Mutating a minibinder against a HicB-like antitoxin

The target is a bacterial HicB-like antitoxin of toxin-antitoxin system domain-containing protein.

Target sequence: MKPLPQKRGPHLNLPVVFSPEPEGGFTVTVPSLPGCVTFGKNLNEAKQMAQEAIELYLEDLAADGESLPANTDAFLSTVAVTLPRPALMHA

Starting binder: QDEDDLKVLKMAIKILRKLLKRLKERAESEDGDEDEDELIEKLKKFFERFEEEFEEEIAREILRRQ

Structure prediction before any mutation:
């Protein structure tokens, strides 16, 4: 692709959450953009749909003259915990 | 709290509607690609769920005003 993609402005990297569905595929949510949801049948499709959903979300904000939500620089991490006693898990 | 939930639901419905429109236009251009039909059907289910939640939240708000 010789012509540069003509997206104005800097790239924005946002955290996304992929939630596996029992029947397969992933529901995608974007913690920094409330209401930005989509789906993909595998991880690659889910990532593509996330990009499309985010782009539409940001276009809608710009069209309405709204600013980005305050937490667009948020990130995801994990925290280790110990489950309560086995009696509460009822295995 | 309830007002924030309604705003989030309205945005989800709007984005899903735009995604569905885009995908349906692609499916028509590509002579009925079945992979896009499956994705369209899944997104329709999400759209319907958020519409139902929105209507339930509106109904709850109306009952509170009685």
């Amino acid at each position: 692709m010789k012509p540069l993609p003509q997206k104005r402005g800097p790239h924005l990297n946002l955290p996304v959450v992929f939630s596996p569905e029992p029947e397969g595929g992933f529901t995608v949510t974007v913690p920094s953009l409330p209401g930005c949801v989509t789906f993909g049948k595998n991880l690659n499709e889910a990532k593509q749909m996330a990009q499309e959903a985010i782009e539409l979300y940001l276009e809608d904000l710009a069209a309405d003259g709204e600013s980005l939500p305050a937490n667009t620089d948020a990130f995801l991490s994990t925290v280790a915990v110990t489950l309560p006693r086995p009696a509460l898990m009822h295995a | 709290q309830d007002e924030d939930d309604l705003k989030v639901l309205k945005m989800a419905i709007k984005i899903l509607r735009k995604l569905l429109k885009r995908l349906k236009e692609r499916a028509e251009s590509e002579d009925g690609d079945e992979d896009e039909d499956e994705l369209i059907e899944k997104l329709k289910k999400f759209f319907e769920r958020f519409e139902e939640e929105f209507e339930e939240e509106i109904a709850r708000e109306i009952l509170r005003r009685q």

All structures and binding changes described here are computed predictions, not laboratory measurements.

The first step mutates K to R at position 18, L to K at 23 and F to L at 46, and is predicted to enhance affinity over the starting binder. On the binder's first helix, R18 stays against target L56 but switches its salt bridge from target D60 to E59, while K23 takes over binder R26's bridge to target E52. On the second helix, L46 keeps target T38 but gives up T27 and F39. Pairing with the target's acids may help, though no mutation is isolated. This design becomes the reference.

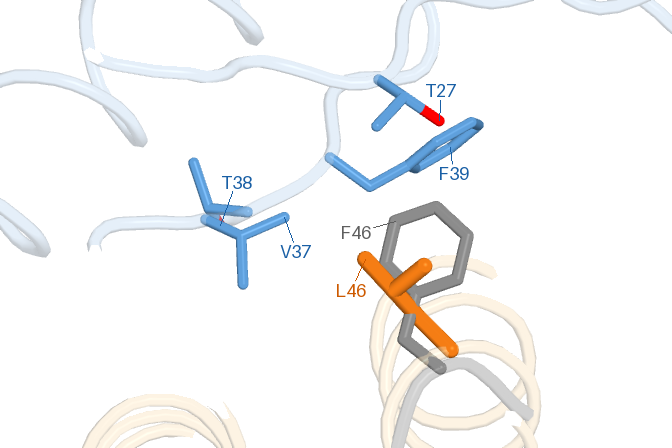
F to L at position 46 near target T27, V37, T38 and F39, with old side chains gray, new ones orange and target residues blue in all close-ups. Only one of the repeated predictions is pictured each time, with dashes for its possible hydrogen bonds; the text goes by what most predictions agree on, which may be fewer bonds.

Per the model, I to V at position 15, R to Y at 22 and D to Q at 35 probably lower affinity sharply. The shorter V15 no longer reaches target L56, and the neutral Y22 and Q35 lose salt bridges to target E52 and K41. Any of these losses could matter, and the reference stays.

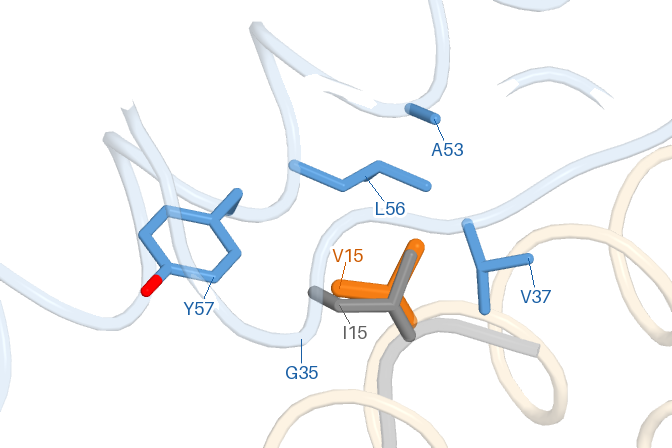
I to V at position 15, with target A53, L56 and Y57.

Following M to F at position 11, L to M at 43 and L to Y at 46, predicted affinity falls far below the reference's. The variant cannot be placed reliably, so its contacts are unknown. The original side chains touch target G35 and Y57, M49, and T38, respectively, and the replacements may fit there poorly.

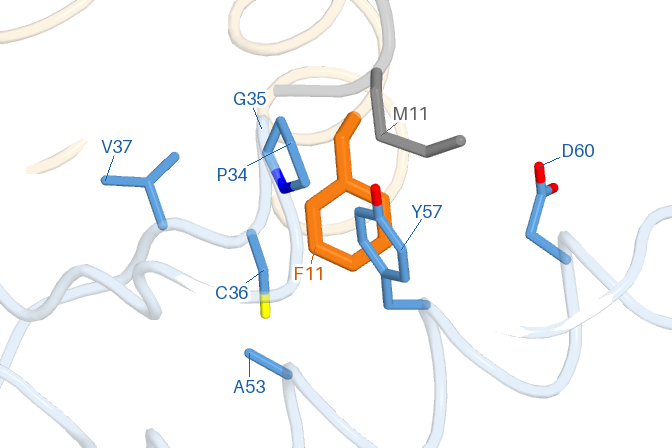
M to F at position 11, laid onto the earlier pose, near target G35 and Y57.

With L to V at position 16, D to N at 35 and K to R at 42, modelled binding worsens greatly. R42 adds a salt bridge to target E21, but V16 only grazes target V37, N35 lets go of target K41, and binder L46 leaves target T38. New charge pairs apparently cannot make up for these losses.

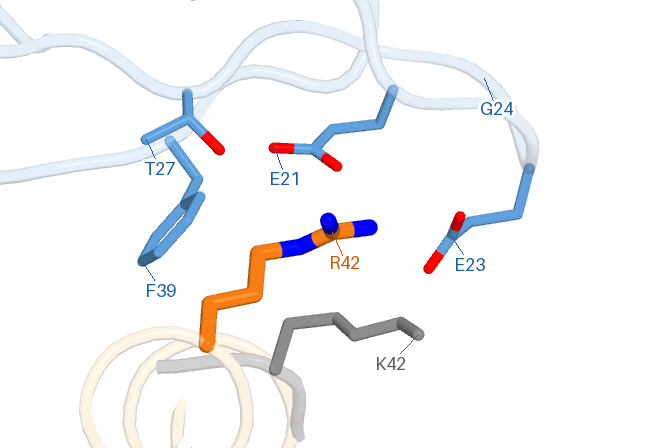
K to R at position 42, with the old binder laid onto the new pose, near target E21, E23 and F39.

The predicted effect of M to K at position 11, I to L at 15, E to D at 38 and K to G at 42 is favorable. K11 stays against target Y57 and adds a salt bridge to target E66, a plausible fit for a long chain with a charged tip. L15 trades target Y57 for C36, keeping A53 and L56, and D38 settles against target K41. G42 gives up the bridge to target E23, which binder K45 picks up. The credit cannot be divided, and all four mutations carry into the new reference.

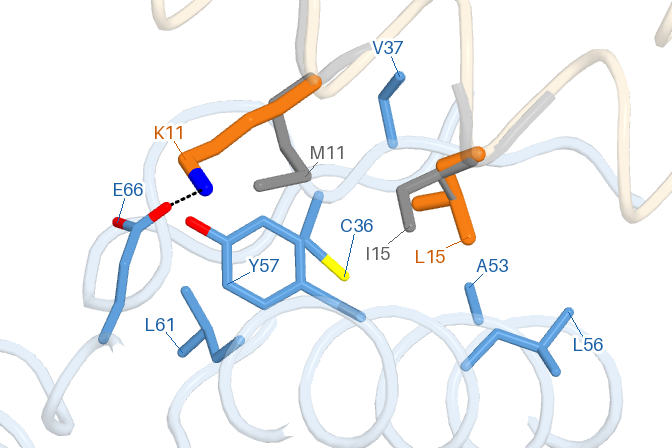
I to L at position 15 and M to K at 11, with target C36, A53, L56, Y57 and E66.

Mutating R to W at position 18, G to I at 42 and L to V at 43 is predicted to reduce affinity greatly, leaving no dependable model of the complex. Tryptophan cannot reproduce R18's salt bridges to target E59 and D60, and valine may be too short to replace L43 against target F39 and M49.

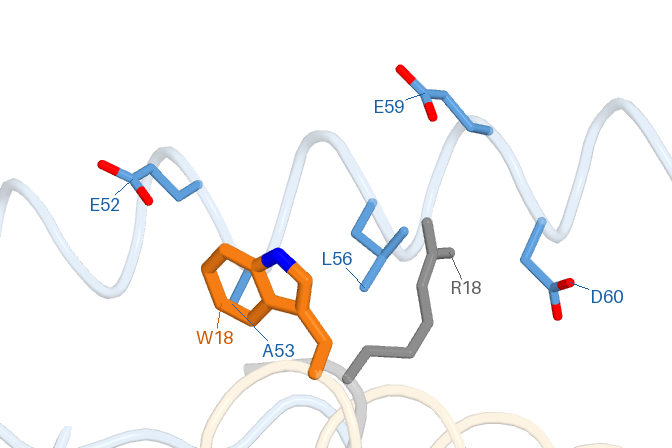
R to W at position 18, near target L56, E59 and D60.

According to the model, D to S at position 38, L to S at 39, L to F at 43 and L to N at 46 probably lower affinity. S38 loses target K41. S39 hydrogen-bonds to target E45 but loses F39 and M49, F43 also loses target M49, and N46 exchanges target T27, V37 and T38 for F39. Thinner nonpolar coverage of the target's strands and M49 is a likely cause.

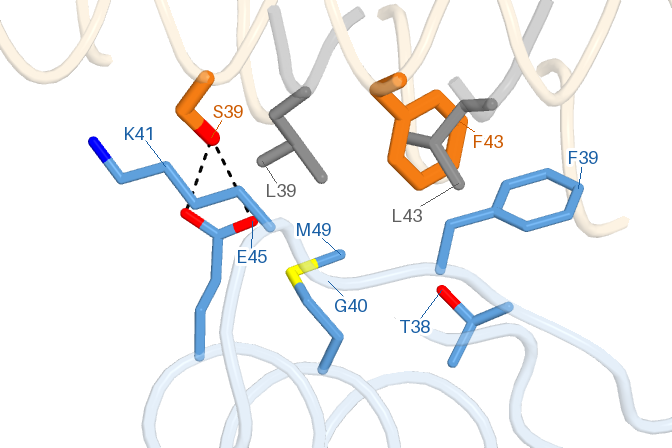
L to S at position 39 and L to F at 43, with target F39, E45 and M49.

After V to A at position 8, E to R at 52 and I to V at 58, predicted affinity stays near the reference's. A8 still touches target P34, suggesting that a small side chain suffices, and binder positions 52 and 58 make no lasting target contact before or after. The reference is kept.

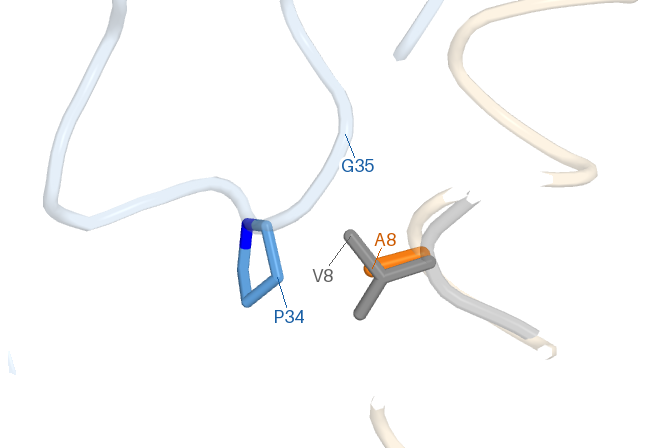
V to A at position 8, beside target P34 and G35.

With V to T at position 8, R to K at 18, K to A at 21 and F to Y at 50, modelled binding roughly holds. T8 and Y50 preserve contact with target P34 and V37, respectively, and binder position 21 stays clear of the target. K18 loses target L56 and E59 but still bridges to D60, so either basic residue seems workable. The reference is unchanged.

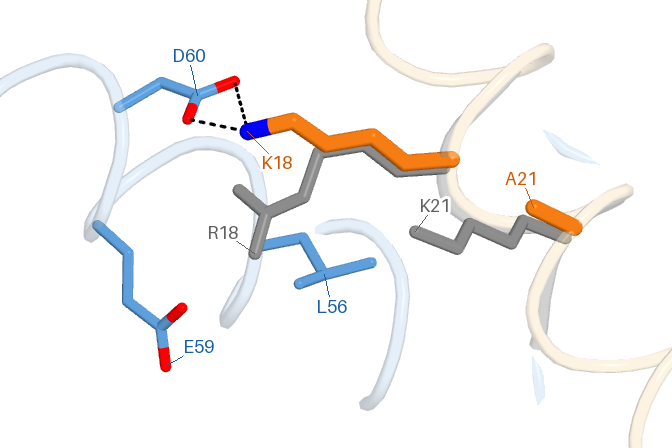
R to K at position 18 and K to A at 21, with target L56, E59 and D60.

The computed effect of K to N at position 23, D to E at 35, D to E at 38 and E to Y at 61 is essentially null. N23 loses the salt bridge to target E52, but binder R26 supplies one, perhaps compensating. E35 and E38 both stay against target K41, and binder position 61 lies outside the interface. None is carried forward.

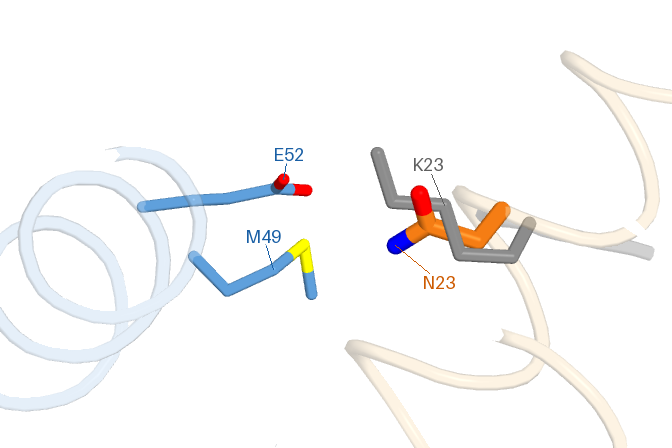
K to N at position 23, near target M49 and E52.

Mutating K to R at position 14, R to I at 18 and D to E at 35 is predicted to reduce affinity sharply. R14 bridges to target D60 and D64, but I18 cannot pair with target E59 or D60, and E35 now misses target K41. Since E35 was tolerated in the previous step, the lost charge at binder position 18 is the likelier suspect.

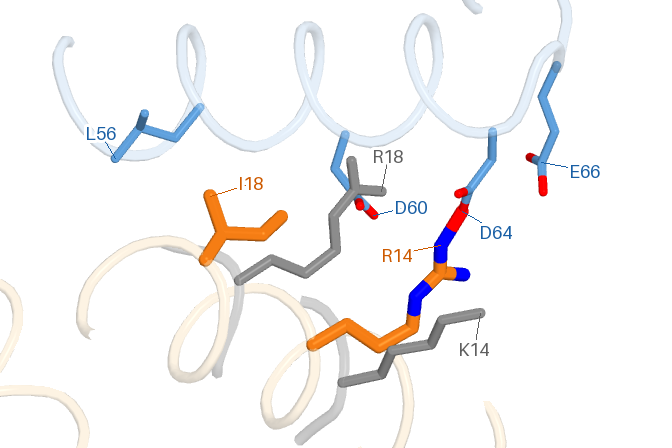
R to I at position 18 and K to R at 14, with the old binder laid onto the new pose, near target L56, D60 and D64.

Per the model, K to R at position 11, K to E at 23 and R to Q at 60 probably leave affinity about the same. R11 keeps target Y57 and E66 and adds a bridge to D64. E23 on the binder still touches target M49 but sits near the like-charged target E52, so its position's salt bridge looks dispensable, unless R11 offsets the loss. Binder position 60 stays off the interface, and the reference stands.

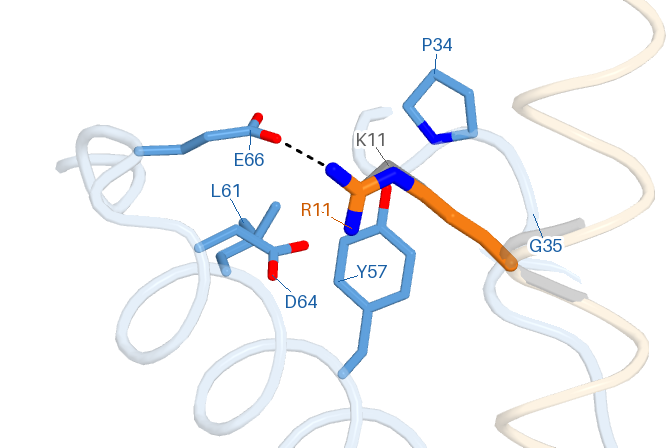
K to R at position 11, with target Y57, D64 and E66.

Following V to M at position 8, R to W at 18, L to H at 39 and L to V at 43, predicted affinity drops steeply, and the binder's placement is uncertain. W18 and V43 have already appeared together with the same result, so this step says little about M8 or H39.

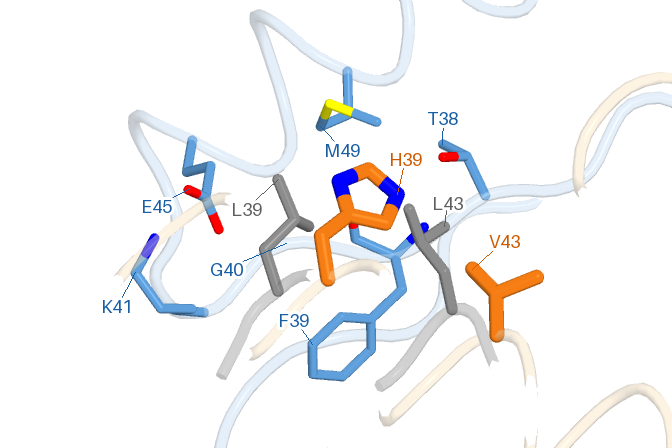
L to H at position 39 and L to V at 43, laid onto the earlier pose, near target F39, E45 and M49.

With L to A at position 19, D to S at 35, L to E at 43 and K to E at 45, modelled binding worsens greatly. No trustworthy complex emerges, so only the old contacts offer clues. Alanine probably cannot fill L19's place against target E52, A53 and L56. On the binder's second helix, one new acid replaces a leucine touching target F39 and M49, and the other a lysine paired with target E23.

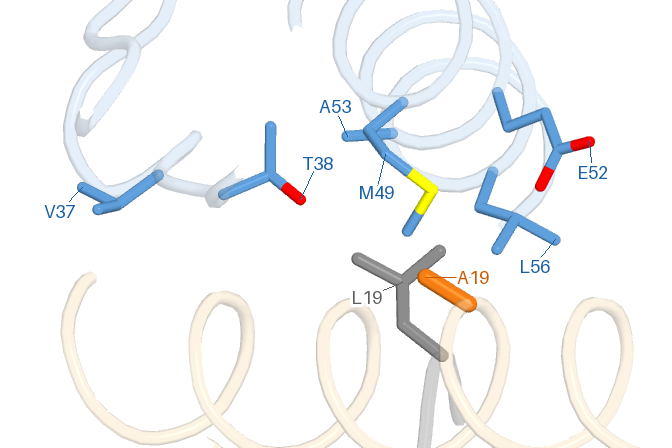
L to A at position 19, near target E52, A53 and L56.

The predicted effect of L to P at position 15, L to F at 16, K to E at 23 and L to A at 46 is strongly unfavorable. P15 loses target C36 and A53 and shifts toward Y57 and D60, and proline tends to distort helices. F16 only brushes target V37, while A46 keeps just target T27. Binder E23 was tolerated earlier, which points to the lost leucines.

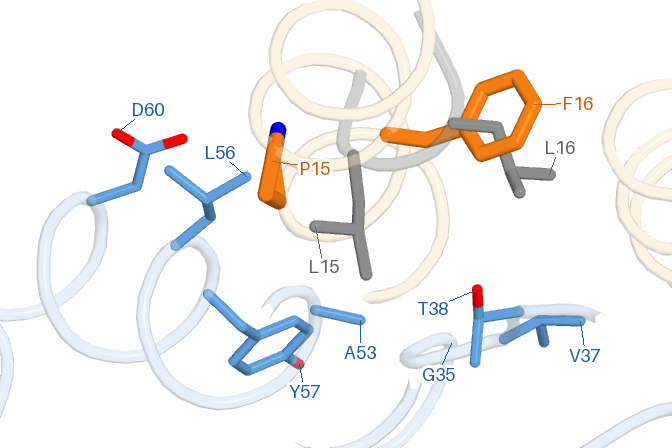
L to P at position 15 and L to F at 16, with target V37, A53, L56 and Y57.

Mutating K to M at position 7, L to M at 15, L to W at 19 and R to P at 22 is predicted to reduce affinity greatly, with no credible bound arrangement. M7 and P22 remove the charges that paired with target E66 and E52, respectively. W19 may also crowd target A53 and L56, and P22 may bend the binder's first helix.

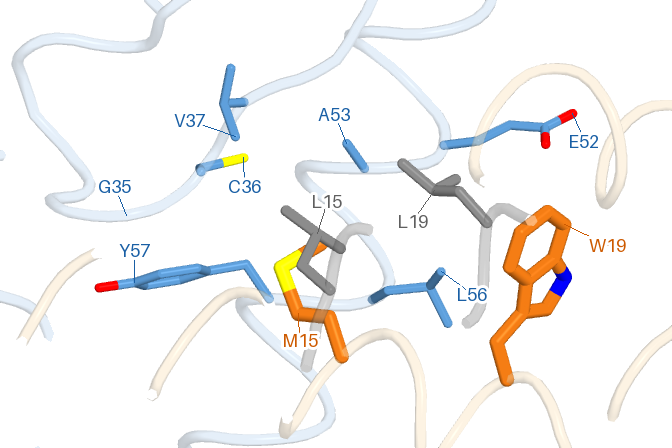
L to M at position 15 and L to W at 19, near target C36, E52, A53 and L56.

In the model, K to Y at position 11, L to M at 43 and F to V at 50 probably lower affinity by a wide margin. Y11 keeps target Y57 but cannot form the salt bridge to E66, M43 keeps target M49 but loses F39, and V50 no longer reaches target V37. The starting binder also lacks that bridge, so the lost nonpolar contacts may matter as well.

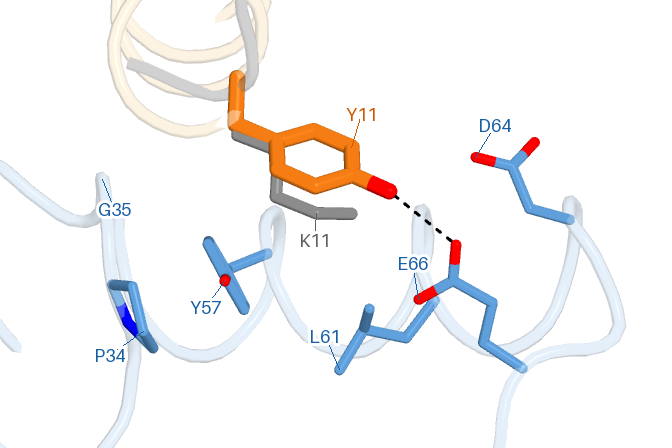
K to Y at position 11, near target Y57 and E66.

After K to N at position 11, L to V at 15, R to K at 22 and L to F at 39, predicted affinity decreases sharply. N11 loses target E66, V15 again misses target L56, and K22 hardly reaches target E52. F39 on the binder adds contact with target G40, but binder L43 loses target M49, possibly displaced by the larger ring.

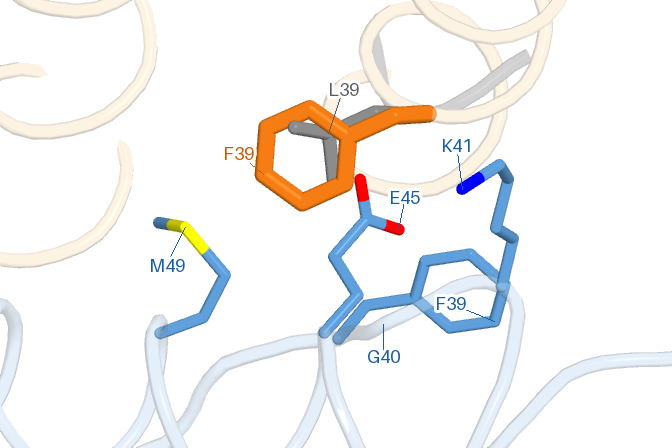
L to F at position 39, with target F39, G40, E45 and M49.

The best design overall is the reference from the fifth step, which includes the first step's mutations. Its modelled interface is confident, and it is predicted to bind far better than the starting binder.

Final binder: QDEDDLKVLKKAIKLLRRLLKRKKERAESEDGDEDEDDLIEGLKKLFERFEEEFEEEIAREILRRQ

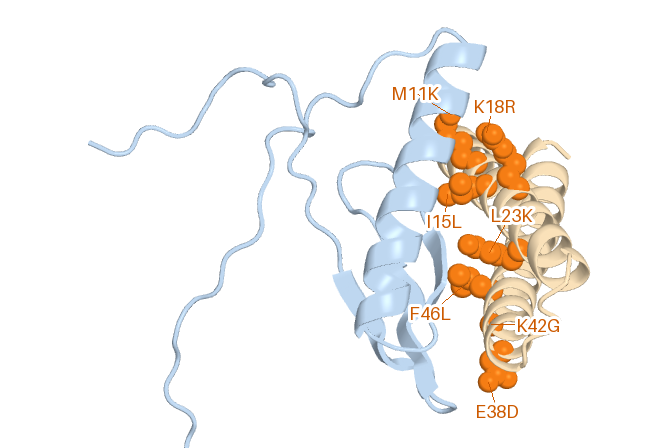
The whole final complex, with the target pale blue, the binder pale orange and side chains that differ from the start as orange spheres.

For this target, the predictions favor a leucine-rich core bordered by basic side chains, though every step combines mutations and single-position preferences remain inferences. On the binder's first helix, L15 and L19 cover target A53 and L56, and L16 meets target V37. On the second, L39 and L43 cover target F39 and M49, L46 lies across target T27, V37 and T38, and an aromatic F or Y at position 50 reaches target V37.

Around that core, the predictions favor K or R at binder position 11 for target E66, K or R at 18 for target D60, and R at 22 for target E52. Binder K14 and K45 add pairs with target D60 and E23, while acids at binder positions 35 and 38 suit target K41. Binder positions 8 and 23 tolerate several side chains, and 21, 52, 58, 60 and 61 appear to matter little. The changes to avoid are shrinking the core leucines, replacing them with polar or aromatic residues, removing the positive charge at position 18, and putting proline in the first helix.